# Reshaping a nanobody against a CAP-Gly domain protein

The target is a CAP-Gly domain-containing protein from Mucilaginibacter oryzae, possibly a single domain of it: MNNENLAVGTRLRYTGKLFEGFDPQVPQAVFLGYDSNSWTGIWINYRGVVRFVSLSDIEVDKPLTEQ

The starting binder was a nanobody (VHH) of 126 residues: QVQLVESGGGLVQAGDSLRLSCAASGRTSRTLFMAWFRQAPGKEREFVAAIFLRFGVMYYADSVRGRFTISKDNAKNTVNLRMNSLKSEDTAIYYCAALEGGRALRPTSPDQYDYWGQGTQVTVSS

Folding the sequences together gives this model.
Amino acid sequence: MNNENLAVGTRLRYTGKLFEGFDPQVPQAVFLGYDSNSWTGIWINYRGVVRFVSLSDIEVDKPLTEQ
Amino acid sequence: QVQLVESGGGLVQAGDSLRLSCAASGRTSRTLFMAWFRQAPGKEREFVAAIFLRFGVMYYADSVRGRFTISKDNAKNTVNLRMNSLKSEDTAIYYCAALEGGRALRPTSPDQYDYWGQGTQVTVSS
Repeated sequence: MNNENLAVGTRLRYTGKLFEGFDPQVPQAVFLGYDSNSWTGIWINYRGVVRFVSLSDIEVDKPLTEQ
Repeated sequence: QVQLVESGGGLVQAGDSLRLSCAASGRTSRTLFMAWFRQAPGKEREFVAAIFLRFGVMYYADSVRGRFTISKDNAKNTVNLRMNSLKSEDTAIYYCAALEGGRALRPTSPDQYDYWGQGTQVTVSS
């Protein structure tokens, strides 16, 4: 069940539909917060632009695991 | 329909600290960002700091990172700028700004801000 809350600053990968200015080679974004008026709406920072997107459009981008 | 009033400006010595405040009134419930910009004589208005009011995420210009701190006081509906280690280069008129609405925002761009205060002068002498 998908009930974990993301923390502000969590690194994400954007996996949703293309938007103007999205570069598939640079999918990284940063989680900013949940929108209070939408069940799936979130705010992210993508390369300096603060965007409203859906939770279904992102994955957590975990750092490389130390060996 | 948002009114912004800055306060706290003044004349200080290099190395001093100063705290600016921006009081917001009117229909503030739609405001997403509040920010500080500054303008020195003969220069363009430049970004200083911004805060995403809903989530408390803060943005700083490189020239002030580590010295200035933006914060909000929800009870008083104010945003503050604490300025430490002031330099003569920080001399400027400081403006408070508020950004409403939108789904793709550039909080460091002055063109995106809908409301502006009248400004408060900060003068840092050597």

The site comprises the target's strand residues L32, G33, Y34, W43, N45, V49, V50, R51 and F52, together with loop residues D35, N37, R47 and G48. Residues are numbered sequentially along each chain, without an antibody numbering scheme.

All structures and binding effects here come from calculation, and none from experiment. Each step changed the baseline, meaning the best design so far, and was compared with it.

## Step 1: L105→I

The first change replaced L105, in the binder's CDR3, with its isomer isoleucine. The starting design had no reliable placement on the target, so the leucine's contacts were unknown.

Predicted affinity rose, and this variant became the baseline. I105 formed a backbone-to-backbone hydrogen bond with target V50. Isoleucine branches at its β-carbon and favors an extended backbone, which may have helped CDR3 line up against the target's strand.

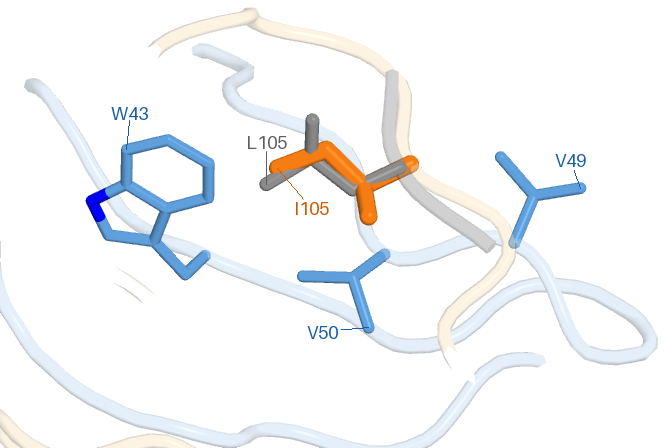
L105→I beside target W43, V49 and V50, with the old side chain in gray, the new one in orange and target residues in blue. Dashes in these pictures mark polar contacts in a single prediction; the description keeps to bonds found in a majority of the models.

## Step 2: R106→N

The next CDR3 residue, R106, only grazed target R47, G48 and V49. It was exchanged for the shorter, neutral asparagine.

This was predicted to impair binding, so arginine stayed. The model could no longer place the binder with confidence. Such light contacts explain little, although the arginine's reach or charge may have mattered.

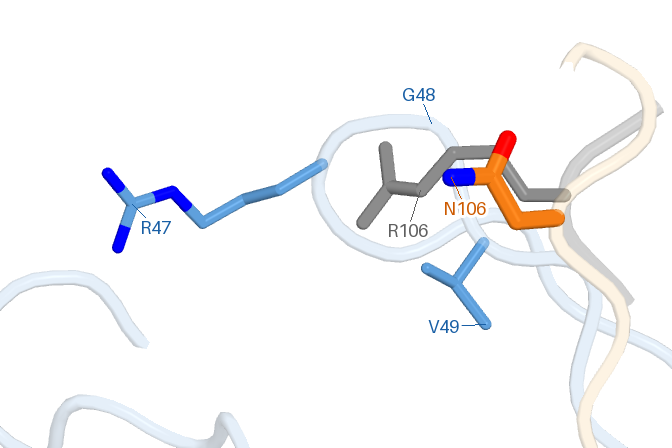
R106→N with target R47, G48 and V49.

## Step 3: V57→F

In the binder's CDR2, V57 rested against target L32. Phenylalanine kept the position hydrophobic while adding a large ring.

The variant was expected to be a weaker binder and was set aside. No dependable binding arrangement emerged, perhaps because a rigid ring fitted poorly beside L32.

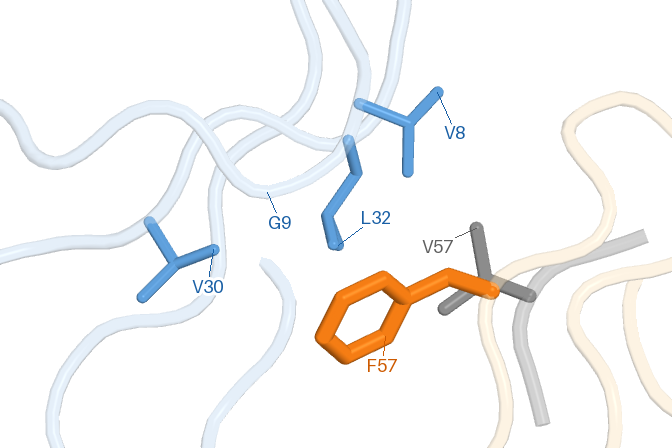
V57→F with target V8, G9, V30 and L32.

## Step 4: Y59→D

Binder Y59, also in CDR2, lay in light contact with target L32, N45 and V50. Aspartate substituted a short, negatively charged side chain for its ring.

Predicted affinity fell sharply, and Y59 was retained. The binder's placement became uncertain. A carboxylate is costly to strip of water, and the greasy L32 and V50 probably offered nothing in return.

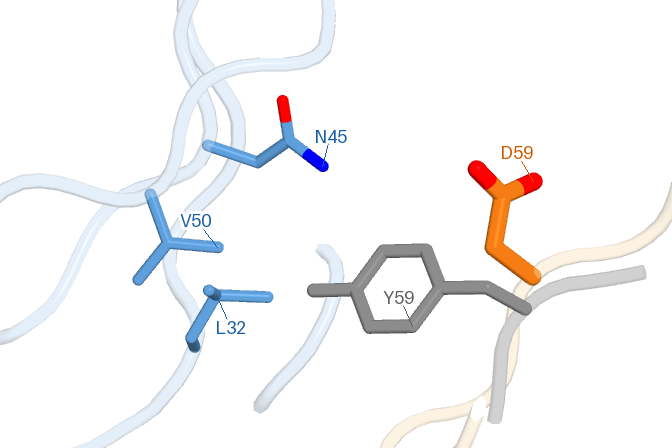
Y59→D with target L32, N45 and V50.

## Step 5: R106→E

Glutamate reversed the charge of binder R106, which still brushed target R47, G48 and V49.

The design was predicted to bind much worse and was dropped. It had no well-defined position on the target. Repulsion is not an obvious cause, since the nearby R47 is positive, so the loss of something particular to arginine seems more likely.

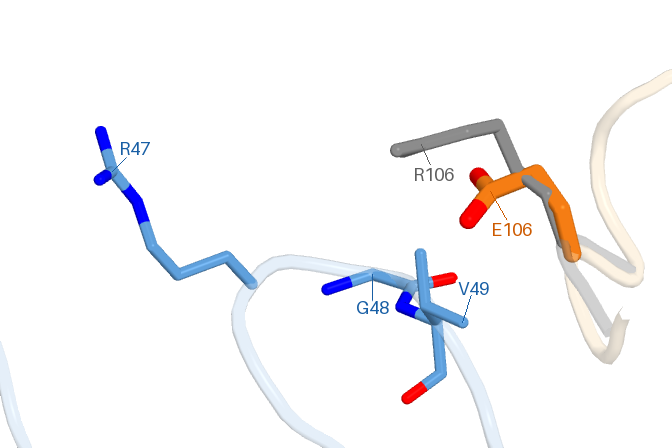
R106→E, overlaid on the baseline's pose, with target R47, G48 and V49.

## Step 6: V57→L + Y59→F + R103→M

Three binder residues changed together. In CDR2, V57 sat against target L32, while Y59 skimmed L32, N45 and V50. In CDR3, R103 lay against target F52, and their backbones shared a hydrogen bond.

The combination was predicted to improve binding, and all three changes entered the baseline. L57 reached target V8 as well as L32, F59 settled against V50, and M103 preserved both the hydrogen bond and the packing with F52. Each change made its position more hydrophobic, which plausibly suited these nonpolar partners. None was tried alone, so the credit belongs to the set.

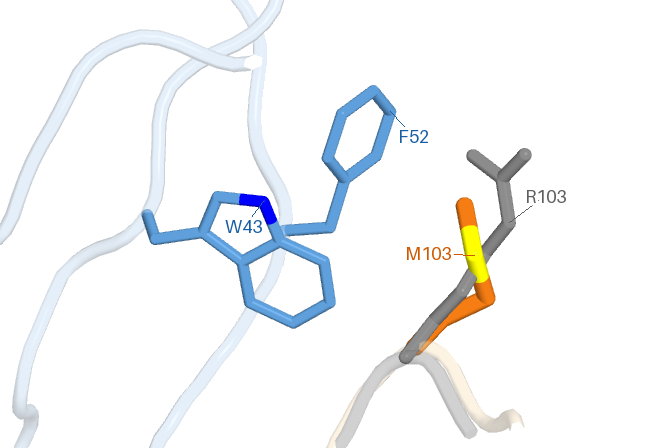
R103→M with target W43 and F52.

## Step 7: R106→N

In the new baseline, binder R106 donated a hydrogen bond to the backbone of target R47. Asparagine was tried again in this setting.

Predicted affinity dropped steeply, leaving the baseline as it was. N106 made only glancing contact with target G48 and V49, and the bond to R47 was gone. Asparagine can donate hydrogen bonds, but it was probably too short to make this one.

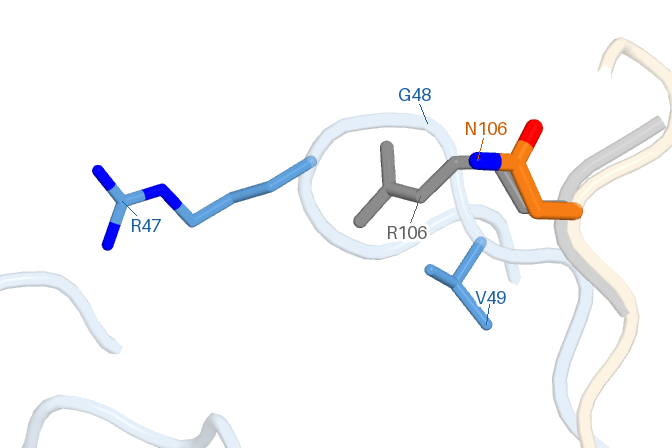
R106→N with target R47, G48 and V49.

## Step 8: R106→L

Leucine offered a purely hydrophobic alternative to binder R106 and its hydrogen bond with the target's R47 backbone.

A far weaker binder was expected, and the change was discarded. The model found no convincing way to dock it. Asparagine, glutamate and leucine all lack arginine's long reach and positive, hydrogen-donating tip, which suggests that this target loop favored those features.

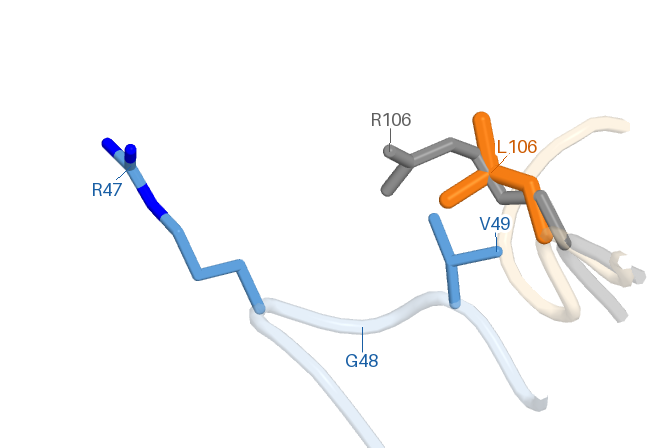
R106→L with target R47, G48 and V49.

## Step 9: F52→Y

The binder's own F52, in CDR2, nestled against target L32, W43 and V50. Tyrosine added only a hydroxyl to the ring.

This was predicted to impair binding severely, so phenylalanine remained. The variant could not be positioned reliably. Among these hydrophobic neighbors, the hydroxyl may have lacked either room or a hydrogen-bonding partner.

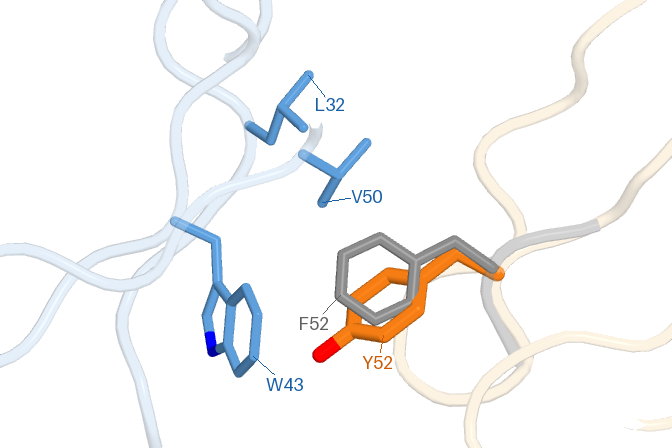
Binder F52→Y, overlaid on the baseline's pose, with target L32, W43 and V50.

## Step 10: F55→Y

The same substitution was made at CDR2 residue F55, whose ring lay against target G33, Y34 and W43.

The variant was predicted to bind far worse and was not kept. Y55 hydrogen-bonded to the backbone of target Y34 and D35 and still packed against Y34 and W43, though no longer against G33. The new bonds may not have repaid the cost of taking a hydroxyl out of water or shifting the ring. An added hydrogen bond does not guarantee a better design.

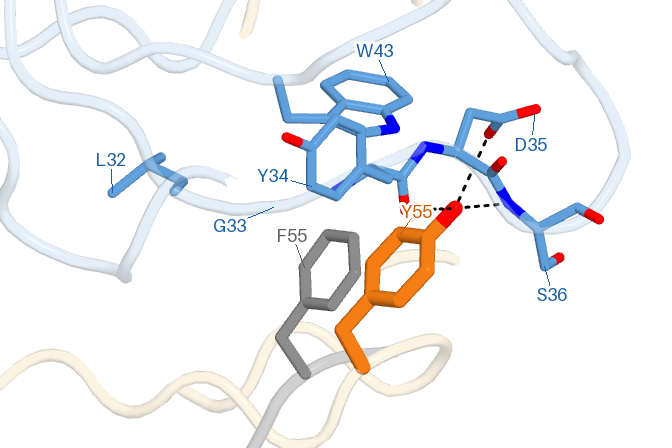
F55→Y with target L32, G33, Y34, D35, S36 and W43.

## Step 11: A104→G

Binder A104, in CDR3, was in contact with target R51. Glycine removed its methyl group.

Predicted affinity fell a long way, and alanine was retained. The arrangement of the complex became doubtful. Besides giving up a small contact, glycine probably loosened the backbone between binder M103 and I105, both hydrogen-bonded to the target's strand.

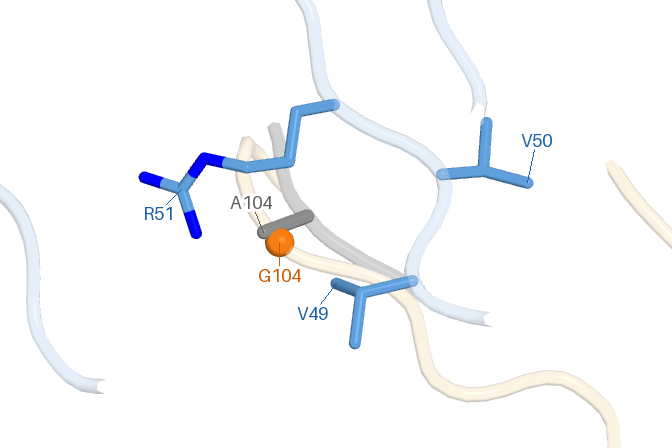
A104→G with target V49, V50 and R51.

## Step 12: F55→L

Binder F55, still against target G33, Y34 and W43, was now replaced by the smaller, nonaromatic leucine.

The result was expected to be a stronger binder and became the baseline. L55 kept the contacts with G33 and W43 and traded Y34 for L32. Set beside the tyrosine result, this suggests that a compact, nonpolar side chain fitted this patch better than a ring.

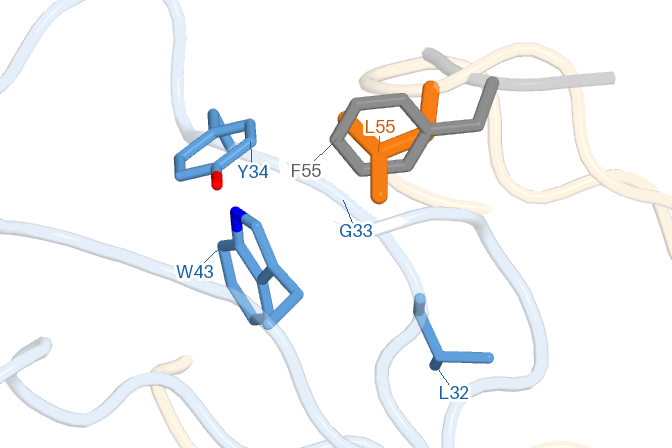
F55→L with target L32, G33, Y34 and W43.

## Step 13: P107→D

P107, in the binder's CDR3, leaned on target V50. Aspartate exchanged its rigid ring for a charged side chain.

The change was predicted to impair binding heavily and was rejected. No trustworthy pose remained. It probably both relaxed the loop and brought a charge to the hydrophobic V50, two effects this step could not separate.

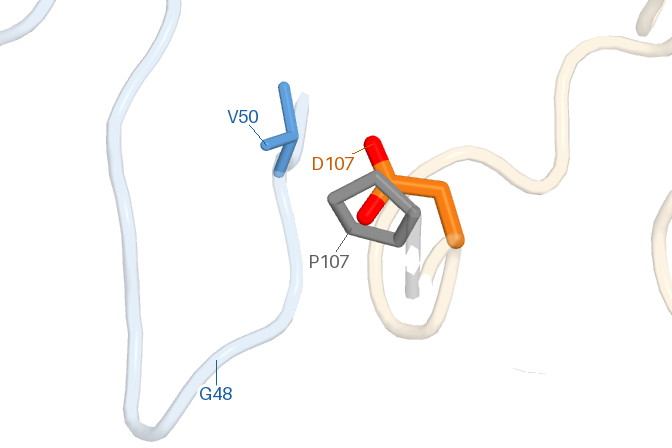
P107→D, overlaid on the baseline's pose, with target G48 and V50.

## Step 14: L57→R + I105→T

Two hydrophobic binder residues became polar. L57 had been resting on target L32, and I105 had been pairing its backbone with that of V50.

Predicted affinity was much lower, and neither change was carried forward. The model could not settle on a placement. Arginine may have been a poor neighbor for L32, or threonine, although β-branched, may have been too polar. Either or both could have been responsible.

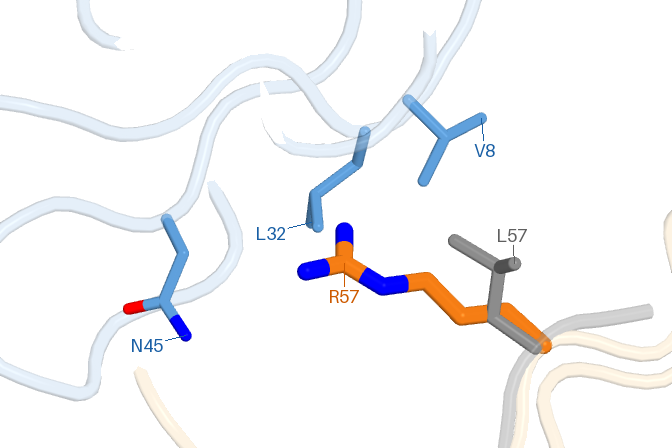
L57→R, overlaid on the baseline's pose, with target V8, L32 and N45.

## Step 15: A104→H

Histidine put a polar ring in place of the binder A104 methyl that touched target R51.

This design was predicted to bind considerably worse, so A104 stayed. H104 still packed against R51, and the contacts alone do not explain the loss. Together with the glycine result, it suggests that alanine steadied the backbone without crowding the target.

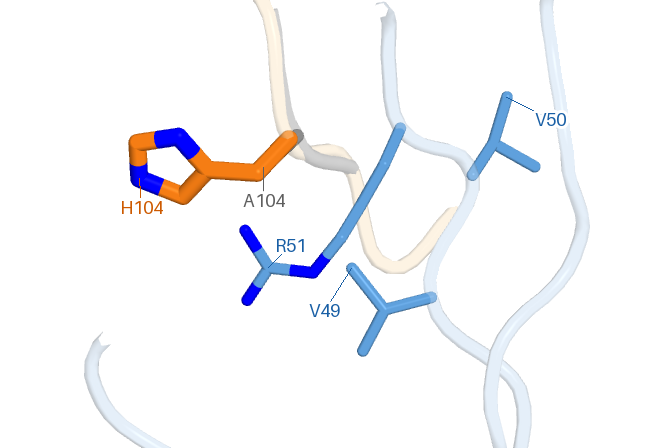
A104→H with target V49, V50 and R51.

## Step 16: L99→R + I105→V

Both changes lay in the binder's CDR3. L99 had no persistent contact with the target, while I105 held the backbone hydrogen bond to target V50.

The pair was predicted to improve binding, and both were adopted. R99 likewise made no lasting contact, V105 kept the hydrogen bond, and neighboring R106 gained packing against target G48. The smaller valine, still hydrophobic and β-branched, may have let the loop sit closer. An indirect effect of R99 is also possible, since neither change was tested alone.

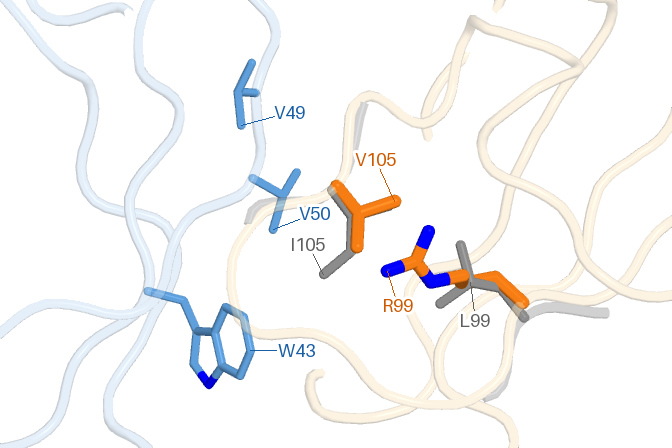
I105→V and L99→R, with target W43, V49 and V50.

## The final design

Step 16 gave the best design overall: QVQLVESGGGLVQAGDSLRLSCAASGRTSRTLFMAWFRQAPGKEREFVAAIFLRLGLMFYADSVRGRFTISKDNAKNTVNLRMNSLKSEDTAIYYCAAREGGMAVRPTSPDQYDYWGQGTQVTVSS

Relative to the start, it carried F55→L + V57→L + Y59→F + L99→R + R103→M + L105→V. It was predicted to bind far better, and its interface was modelled with confidence.

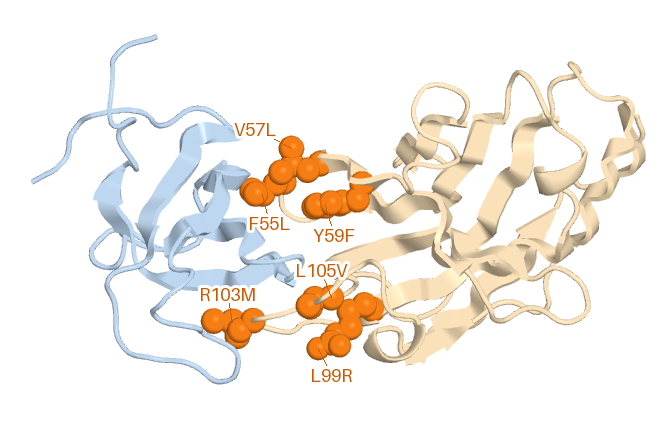
The final complex, with the target in pale blue, the binder in pale orange and side chains that differ from the start as orange spheres.

## What this target wants from a binder

The predictions favor hydrophobic cover for the target's L32, W43 and V50. In the final model, binder F52 lay against W43 and V50, L55 against L32, G33 and W43, and L57 against L32, while F33, F59 and P107 gathered on V50. Phenylalanine was preferred to tyrosine at binder position 52, and leucine to either ring at 55. Binder R54 added a salt bridge to target D35 and packed against W43, although neither it nor F33 was varied.

They also favor a CDR3 that pairs with the target's strand, with backbone hydrogen bonds from binder M103 to target F52 and from V105 to V50. That stretch did best with alanine at 104, a hydrophobic, β-branched residue at 105 and proline at 107. Arginine at 106, reaching the target's R47 backbone, outperformed every replacement tried.

The changes to avoid, according to these predictions, are hydroxyls on the rings at binder positions 52 and 55, phenylalanine at 57, aspartate at 59 or 107, glycine or histidine at 104, the loss of R106, and the combination L57→R + I105→T.